# An antibody Fv against a DUF4286 family protein

The binder covers a largely helical surface of a DUF4286 family protein from Lewinellaceae. Leucine, valine and isoleucine side chains form a hydrophobic patch there, bordered by loops and charged residues.

Target sequence: MLIYNVTSKIDHRIHAEWLKWMERAYLPAVMETGTVERYQLTRLLGVDETDGPTYALLLTFNSRLVFNIYQEKHLLSNQKAIKDRWGDSVLSFPSMLDVVLKG

Starting heavy and light variable domains: VH: QVQLQQSGPRLVRPSQTLSLTCAISGDSISRKYSFWSWIRQSPSRGLEWLGRTYHFSKWQDDYAVSVKSRITVNPDTSRNQFTLQLNSVTPEDTALYYCARLNVADEDSVHALDYWGQGTLVTVSS VL: QSALTQPASVSGSPGQSITISCTGTSSDVEDLDDASWYQQHPDKAPKVLLYEVSKRPSGVSSRFSGSKSGNTASLTISGLQAEDQADYHCSSDTDNVHYVFGGGTKLTVL

Structure prediction before any mutation:
């Protein structure tokens, strides 16, 4: 099981509109790919929010193969959707996480 | 228990289309995270993956570069089977053809080609 | 040739341990964390021995073990038996969501 994390800094001016867009447009489209088992959109606590809040979008994939399908067929178009809509108001940093223990 | 039963002609002439069928029992062809694959084997090339079809939110395919211009893998949900079509065959397409399942549903699944058909030797000759 | 390279043949005597290597030869092959191994007896379809480098399906003997170092996966067969005489194939997913097999290794038990 693999988690693809995208940590994003969100400009204050678009924060509320971005949350609505994530819930109503972006994440439904991500789930429609059929590759994502579940997602969690979380806000980082205890960080400097002077230039805007920070969120982590955690996408869970059943296997490396299913993630590779997402990456090959869907990742670039999803990244483009964010860039086209928000430009530099959303700054993102991806990471890949392997689930080593869970309870 | 999952079983894969192959059928189709064993002799095909050059330039014709090779067509094979794989019937599935004990699983659904539409099961998410199941990938329905065709593989062939020859003395000169060993095992060679040709392609697969699978259904997440819609039907999708992946094909090996070596055959991409000639191959189609078609699901048939009403018959719970899938077919291989390989166009414009030559004697170099003579091989033992297998269908197989790749399953990645969860941690308890064997994340490999866990069920194979019995094999069909197809000869391409004049 | 294949993006995965295996020796063409290996041999051993009953009771010995042998190792078969599988080396990635293309930038399209991932780090082999998904490497699988298949055993194939004459006139039979391949049977999975190992997946994800070292995981054994239920019913596969613990004499079969797997490891990985860099771009090389290894299958080790301990306590070699006559029934282990077969062809052995490694496989991996690729970065562009294809699937590849190694060239295969014929194991002879002397």
């Amino acid at each position: 099981m693999l988690i693809y994390n995208v940590t994003s800094k969100i400009d204050h001016r678009i924060h509320a509109e971005w949350l609505k867009w994530m819930e109503r447009a972006y994440l439904p489209a991500v789930m429609e790919t059929g590759t994502v088992e579940r997602y969690q959109l979380t806000r980082l606590l205890g960080v400097d929010e002077t230039d805007g809040p920070t969120y982590a979008l955690l996408l869970t994939f059943n296997s490396r193969l299913v993630f590779n399908i997402y990456q090959e067929k869907h990742l670039l178009s999803n990244q483009k959707a964010i860039k086209d809509r928000w430009g530099d108001s959303v700054l993102s940093f991806p990471s890949m996480l392997d689930v080593v223990l869970k309870g | 228990q999952v079983q894969l039963q192959q059928s189709g002609p064993r002799l095909v002439r050059p330039s014709q289309t090779l067509s094979l069928t794989c019937a599935i029992s004990g699983d659904s062809i539409s099961r998410k995270y199941s990938f329905w694959s065709w593989i062939r084997q020859s003395p000169s090339r060993g095992l060679e993956w040709l392609g697969r079809t699978y259904h997440f939110s819609k039907w999708q395919d992946d094909y090996a570069v070596s055959v991409k211009s000639r191959i189609t893998v078609n699901p048939d949900t009403s018959r719970n089977q899938f077919t291989l079509q390989l166009n414009s065959v030559t004697p170099e397409d003579t091989a033992l053809y297998y269908c197989a399942r790749l399953n990645v549903a969860d941690e308890d699944s064997v994340h490999a080609l866990d069920y194979w058909g019995q094999g069909t030797l197809v000869t391409v000759s004049s | 040739q294949s993006a995965l390279t295996q020796p063409a043949s290996v041999s051993g005597s009953p009771g010995q341990s042998i190792t078969i290597s599988c080396t990635g030869t293309s930038s399209d092959v991932e780090d082999l964390d998904d490497a699988s191994w298949y055993q194939q007896h004459p006139d039979k379809a391949p049977k999975v021995l190992l997946y994800e480098v070292s995981k054994r399906p239920s019913g596969v003997s613990s004499r079969f073990s797997g490891s990985k170092s860099g771009n090389t996966a290894s299958l080790t067969i301990s306590g070699l038996q006559a029934e282990d005489q077969a062809d052995y194939h490694c496989s991996s997913d690729t970065d562009n969501v294809h699937y590849v097999f190694g060239g295969g290794t014929k194991l002879t038990v002397l």

Numbering runs sequentially along each chain rather than following an antibody scheme, and residues marked heavy or light belong to the binder. All structures and binding effects here are computed and would need experimental confirmation. Each variant is made from the current lead and compared with it, beginning with the starting design.

## Heavy CDR2 and the target helix

Heavy Arg52 only grazes the target's Leu65. Would you expect changing arginine 52 to lysine to loosen the binder's hold?

Yes, the predicted hold loosens greatly, and the starting design stays. The variant cannot be placed reliably on the target. So faint a contact does not explain the loss, though arginine may support the surrounding loops in a way lysine cannot.

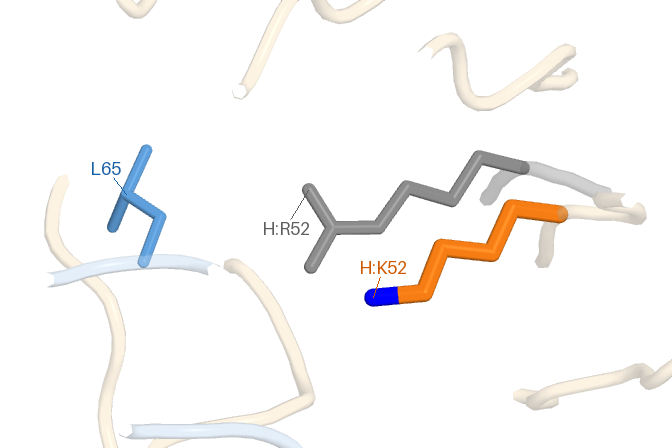
Heavy arginine 52 to lysine is shown near target Leu65, with the old side chain gray, the new one orange and the target's residues blue. Throughout, dashed lines are the polar contacts of just the one model drawn; the description keeps to bonds found in a majority of the models.

Heavy Tyr54 rests against the target's Ile69 and hydrogen-bonds to its Lys73. Tyrosine 54 to glutamine: keep or toss?

Toss; predicted binding is far worse, and no dependable bound arrangement emerges. Glutamine can form hydrogen bonds, but probably cannot replace the broad ring that covers Ile69.

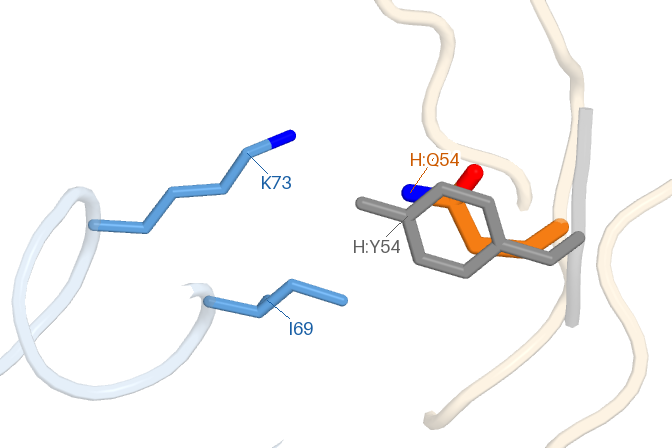
Heavy tyrosine 54 to glutamine is shown with target Ile69 and Lys73.

## The light chain loops and heavy CDR3

Light Asp31 brushes the target's Arg64. Does changing aspartate 31 to asparagine improve on the current lead?

No, predicted binding is on a par, so aspartate stays. Asparagine meets Arg64 just as faintly, suggesting that this charge matters little. Elsewhere, the backbone of heavy Val104 gains a hydrogen bond to target Asn62.

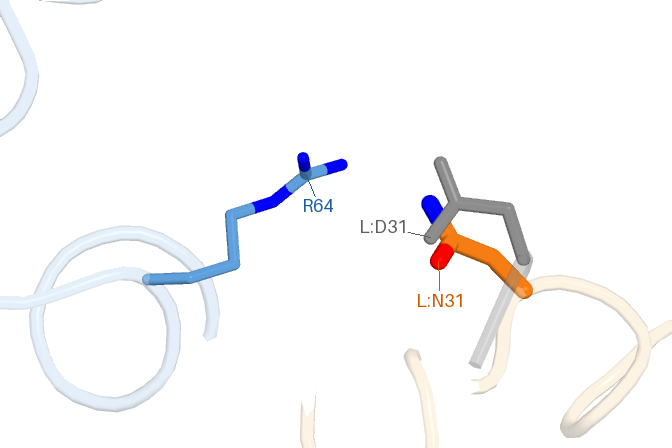
Light aspartate 31 to asparagine is shown beside target Arg64.

Heavy His111 has marginal contact with target Ser63, as light Asp95 does with target Glu72. Would you expect heavy histidine 111 to lysine, together with light aspartate 95 to threonine, to loosen the hold?

No, the modelled hold tightens, and this variant becomes the current lead. Heavy Lys111 still only skims Ser63, while light Thr95 skims target Asn68 and Glu72. Removing a negative charge near Glu72 may ease repulsion, but neither replacement can be credited alone.

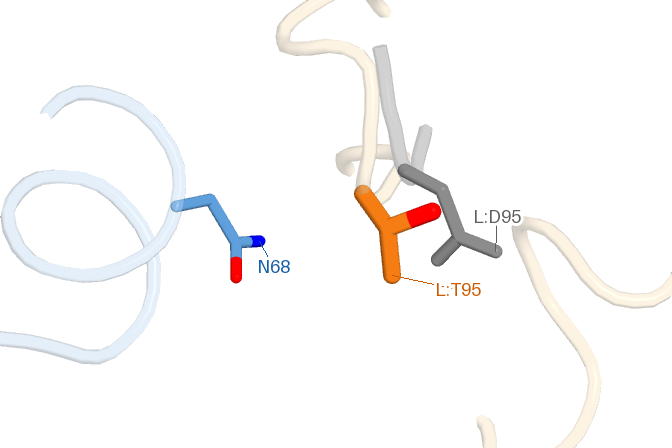
Light aspartate 95 to threonine is shown with target Asn68.

Heavy Glu107 forms a salt bridge with target Lys102. Glutamate 107 to aspartate: keep or toss, binding-wise?

Either, since predicted binding is about the same; the lead retains glutamate. The shorter aspartate still reaches Lys102, so the bridge appears to tolerate either acid.

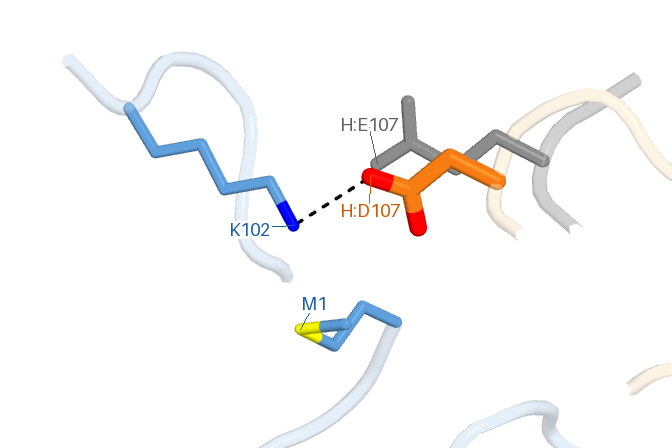
Heavy glutamate 107 to aspartate is shown with target Met1 and Lys102.

## The CDR1 and CDR2 loops

Heavy Tyr33 hydrogen-bonds to the target's Glu37 and lies against its Asn62 and Val66. Compared with the current lead, does tyrosine 33 to isoleucine improve binding?

No, computed binding declines, and tyrosine stays. Isoleucine scarcely reaches Asn62 and Val66, the Glu37 bond is gone, and heavy Lys32 loses its hydrogen bond to the backbone of target Gly34. The position seems to need tyrosine's reach and hydroxyl as well as hydrophobic bulk.

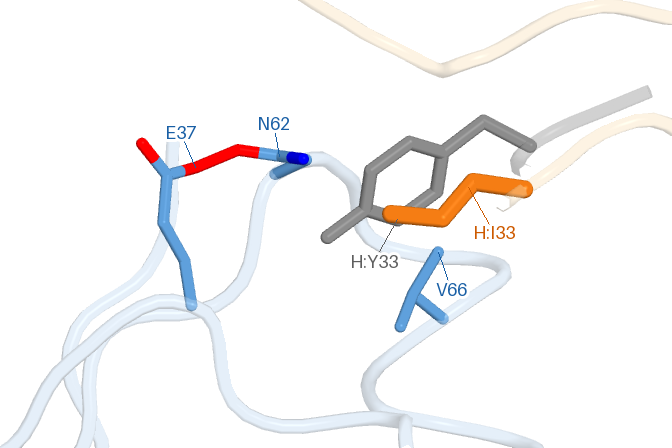
Heavy tyrosine 33 to isoleucine is shown with target Glu37, Asn62 and Val66.

In the current lead, light Asp31 makes a salt bridge with target Arg64. Would you expect aspartate 31 to glutamine to weaken the hold?

No, the predicted hold is essentially unchanged, and the lead stands. Glutamine only grazes Arg64, but light Asp33 now bridges to that arginine and light Asp34 settles against it. These neighbors probably compensate.

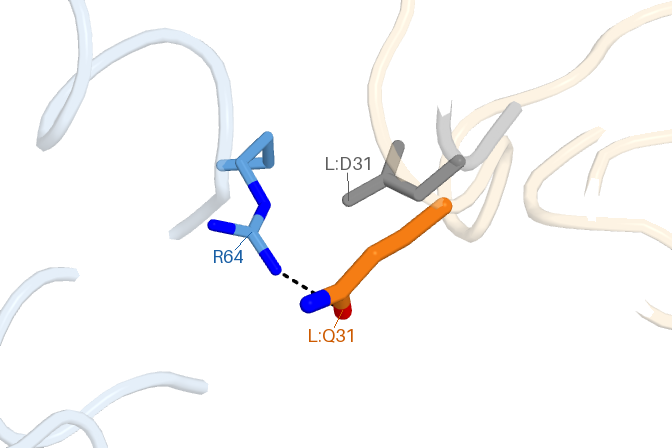
Light aspartate 31 to glutamine is shown beside target Arg64.

Heavy Phe56 nestles against the target's Gly34, Thr35, Val66 and Ile69, between a loop and the helix. Phenylalanine 56 to serine: keep or toss?

Toss; binding is predicted to worsen sharply. No trustworthy complex is available to inspect, but small, polar serine would likely leave this largely nonpolar hollow unfilled.

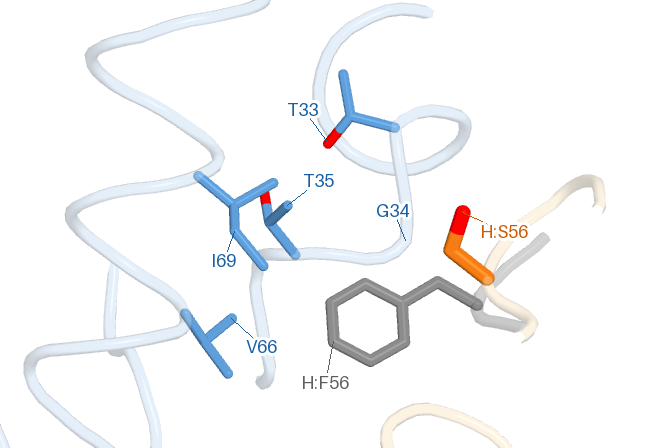
Heavy phenylalanine 56 to serine is shown with target Thr33, Gly34, Thr35, Val66 and Ile69.

Heavy Asp61 hydrogen-bonds through its backbone to target Lys73, while light Asn96, in CDR3, brushes target Glu72. Does pairing heavy aspartate 61 to glutamate with light asparagine 96 to glycine improve binding?

No, modelled binding is level, and neither is carried forward. Heavy Glu61 hardly contacts Lys73, and light Gly96 remains marginal at Glu72. Heavy Gln60 picks up a hydrogen bond to Lys73, which may offset the one lost.

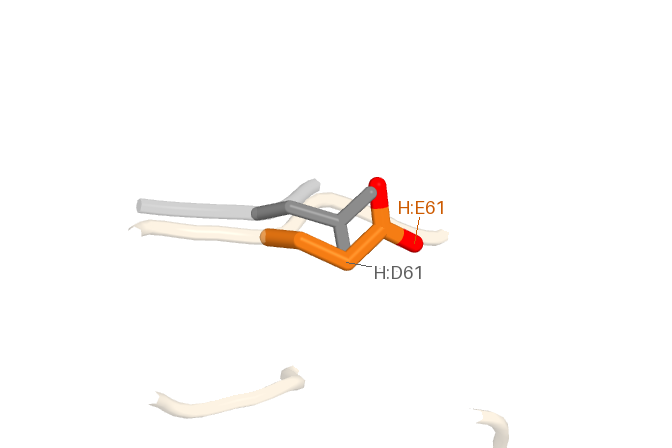
Heavy aspartate 61 to glutamate is shown, with no target residue close enough to draw.

Light Asp31 is still paired with target Arg64 in the lead. Would removing its side chain, aspartate 31 to glycine, loosen the hold?

No, the computed hold is much the same, and the lead is kept. Glycine makes no lasting target contact, but light Asp33 again bridges to Arg64, and heavy Gln60 hydrogen-bonds to target Lys73. With asparagine, glutamine and glycine all tolerated, this aspartate looks dispensable.

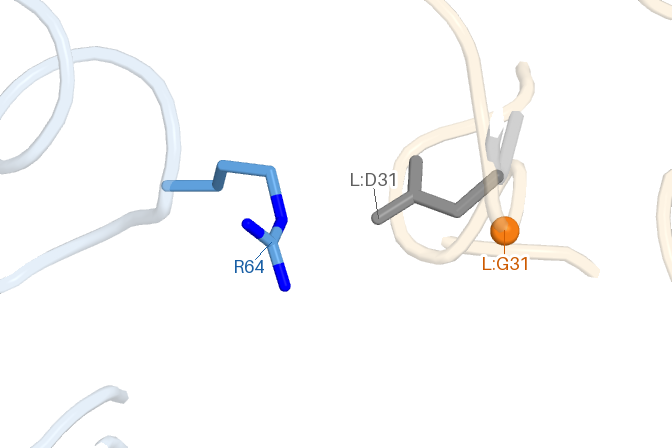
Light aspartate 31 to glycine is shown with target Arg64.

## The hydrophobic patch and its rim

Heavy Phe56 sits against target Gly34, Thr35, Val66 and Ile69, and heavy Val104, in CDR3, against target Ser63. Phenylalanine 56 to asparagine plus valine 104 to histidine: keep or toss?

Toss; predicted binding worsens. Heavy His104 hydrogen-bonds to Ser63 and presses against it and target Leu65, but heavy Asn56 merely skims target Thr33 and Gly34. Hydrogen bonds from heavy Lys32 to target Gly34 and from heavy Ala105 to target Asn62 disappear. Lost packing at position 56 would fit the serine result, although the two replacements cannot be separated here.

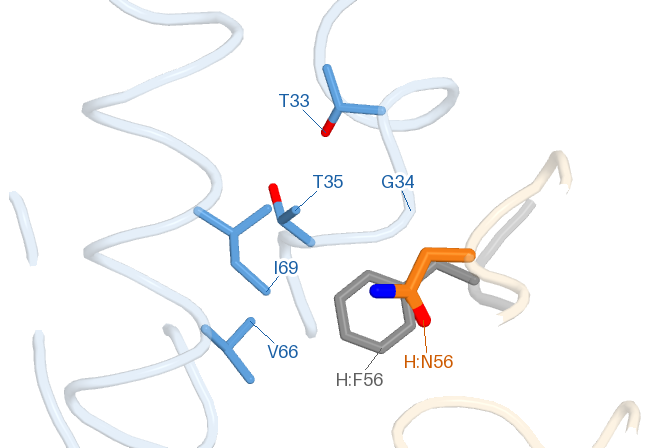
Heavy phenylalanine 56 to asparagine is shown with target Thr33, Gly34, Thr35, Val66 and Ile69.

In heavy CDR1, Tyr33 engages the target's Glu37, Asn62 and Val66, and Phe35 covers the target's Leu65 and Ile69. Does tyrosine 33 to valine with phenylalanine 35 to asparagine improve on the lead?

No, predicted binding falls steeply, and both are dropped. The variant finds no convincing position on the target. Losing both rings probably uncovers much of the hydrophobic patch, though each one's share is unknown.

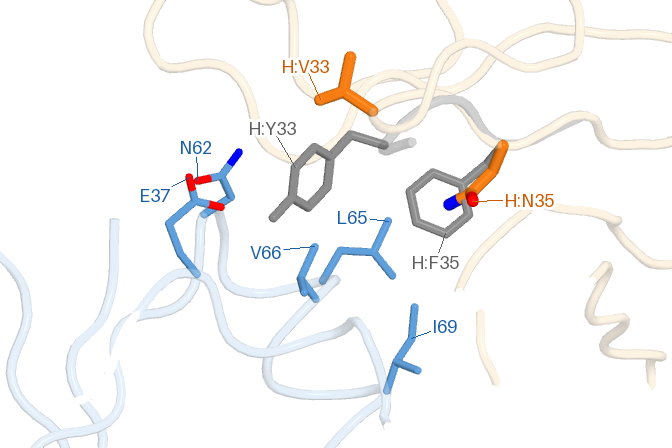
Heavy tyrosine 33 to valine and phenylalanine 35 to asparagine are laid onto the earlier design's pose, with target Glu37, Asn62, Leu65, Val66 and Ile69.

Heavy Gln60, in CDR2, lies just within reach of target Thr33, Lys73 and His74. Would you expect glutamine 60 to aspartate to loosen the hold?

No, it tightens the predicted hold, and the variant becomes the current lead. Aspartate tucks against Lys73 and forms a salt bridge, so turning a glancing contact into a charge pair is the likely benefit. Across the interface, light Asp33 gains a bridge to target Arg64, and light Asp34 rests against that arginine.

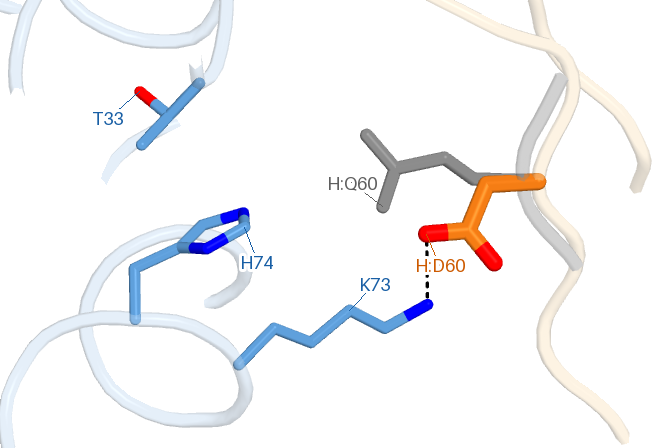
Heavy glutamine 60 to aspartate is shown with target Thr33, Lys73 and His74.

Light His98, in CDR3, has no consistent contact with the target. Histidine 98 to serine: keep or toss?

Either; expected binding hardly moves, and histidine stays. Serine likewise does not engage the target, which probably explains the indifference. Light Asp34 loses its packing against target Arg64 at no evident cost.

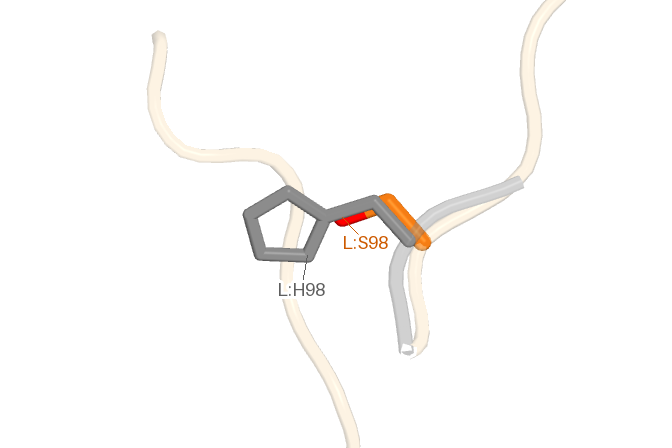
Light histidine 98 to serine is shown, with no target residue near enough to draw.

Heavy Phe56 now lies against target Gly34, Thr35 and Ile69. Compared with the current lead, does phenylalanine 56 to leucine improve binding?

Yes, predicted binding improves, and this variant takes over as the lead. Leucine keeps the contacts with Gly34 and Ile69. Heavy Phe35 adds packing against target Val66, and heavy Ser57 gains a hydrogen bond to the backbone of target Thr33. Heavy Val104 settles against target Asn62, while heavy Ala105 loses its backbone bond there. Unlike serine or asparagine, leucine preserves a hydrophobic surface, and being smaller than phenylalanine may let its neighbors sit closer.

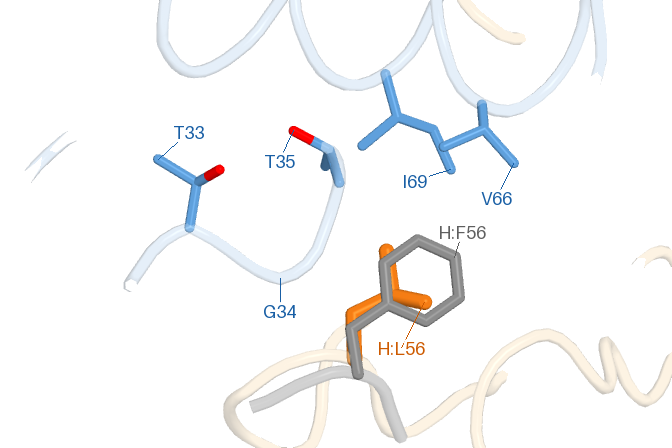
Heavy phenylalanine 56 to leucine is shown with target Thr33, Gly34, Thr35, Val66 and Ile69.

## The CDR3 loops near target Asn62 and Asn68

Light Asp93 lies against the target's Leu65 and hydrogen-bonds to its Asn68. Would you expect aspartate 93 to histidine to loosen the hold?

Yes, the modelled hold loosens, so aspartate stays. Histidine keeps the Leu65 contact but loses the Asn68 bond. That loss probably outweighs the backbone hydrogen bond that heavy Ala105 regains with target Asn62.

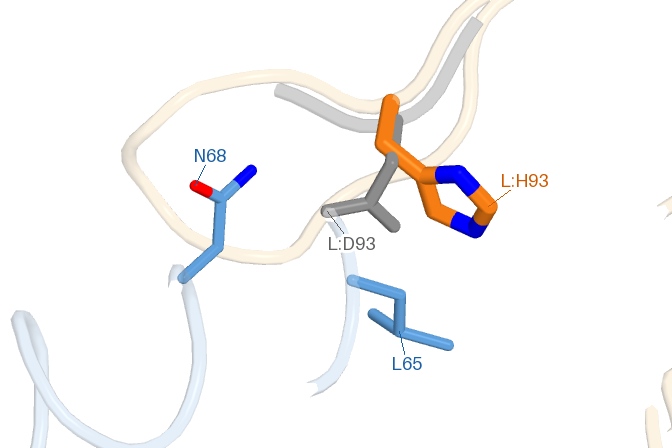
Light aspartate 93 to histidine is shown with target Leu65 and Asn68.

In the lead, heavy Ala105 only brushes target Asn62, while light Asp93 engages target Leu65 and Asn68. Heavy alanine 105 to serine with light aspartate 93 to glutamate: keep or toss?

Toss; computed binding worsens. Serine remains marginal at Asn62, and glutamate meets Leu65 without bonding to Asn68. Heavy Phe35 loses its packing against target Val66, as heavy Val104 does against Asn62. Heavy Lys111 trades a hydrogen bond to the Asn62 backbone for contact with target Ser63. Alongside the histidine result, this suggests that aspartate's geometry matters beyond its charge, although the serine may contribute.

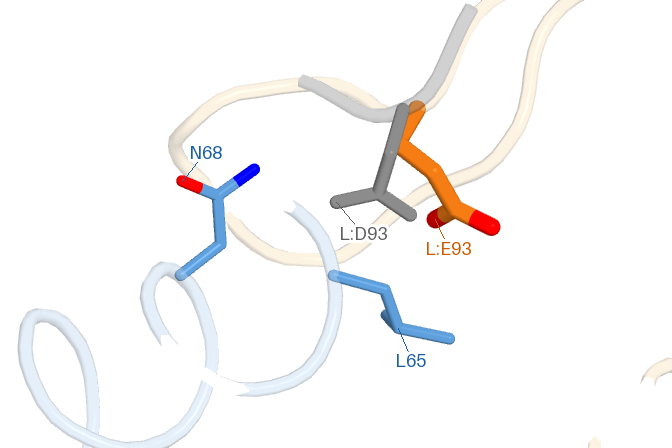
Light aspartate 93 to glutamate is shown with target Leu65 and Asn68.

## The whole interface

The best design overall carries heavy phenylalanine 56 to leucine, glutamine 60 to aspartate and histidine 111 to lysine, plus light aspartate 95 to threonine. It is predicted to bind far better than the start, and its interface is modelled with confidence.

Final sequences: VH: QVQLQQSGPRLVRPSQTLSLTCAISGDSISRKYSFWSWIRQSPSRGLEWLGRTYHLSKWDDDYAVSVKSRITVNPDTSRNQFTLQLNSVTPEDTALYYCARLNVADEDSVKALDYWGQGTLVTVSS VL: QSALTQPASVSGSPGQSITISCTGTSSDVEDLDDASWYQQHPDKAPKVLLYEVSKRPSGVSSRFSGSKSGNTASLTISGLQAEDQADYHCSSDTTNVHYVFGGGTKLTVL

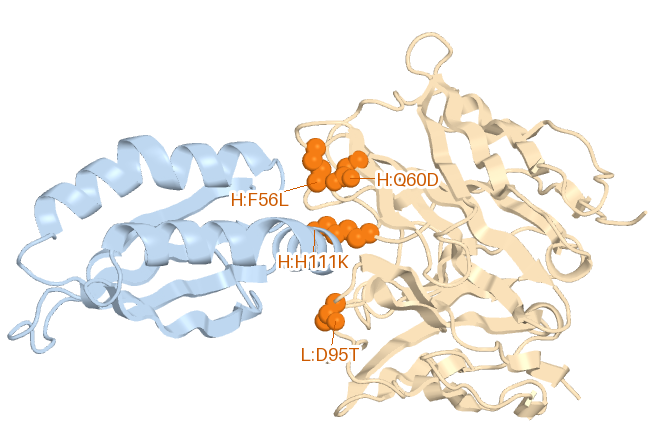
The whole final complex is shown with the target pale blue, the binder pale orange and the side chains that differ from the start as orange spheres.

The predictions favor a hydrophobic cover over target Leu65, Val66 and Ile69. Heavy Tyr33 and Tyr54 supply rings while hydrogen-bonding to target Glu37 and Lys73, respectively. Heavy Phe35 joins them, though it is never varied alone. Heavy position 56 does best with a nonpolar side chain, leucine ahead of phenylalanine, and heavy position 52 strongly prefers arginine to lysine.

Around that patch, the predictions favor acids facing the target's basic residues: heavy Asp60 and Asp62 at Lys73, either acid at heavy position 107 for Lys102, and light CDR1 aspartates at Arg64. Light Asp93 suits target Asn68, and heavy Lys111 and light Thr95 are favored as a pair. Light positions 31 and 98 appear tolerant. The changes to avoid are stripping the rings from the heavy tyrosines at 33 and 54, making heavy position 56 small and polar, and assuming that a replacement is safe because it keeps the same charge.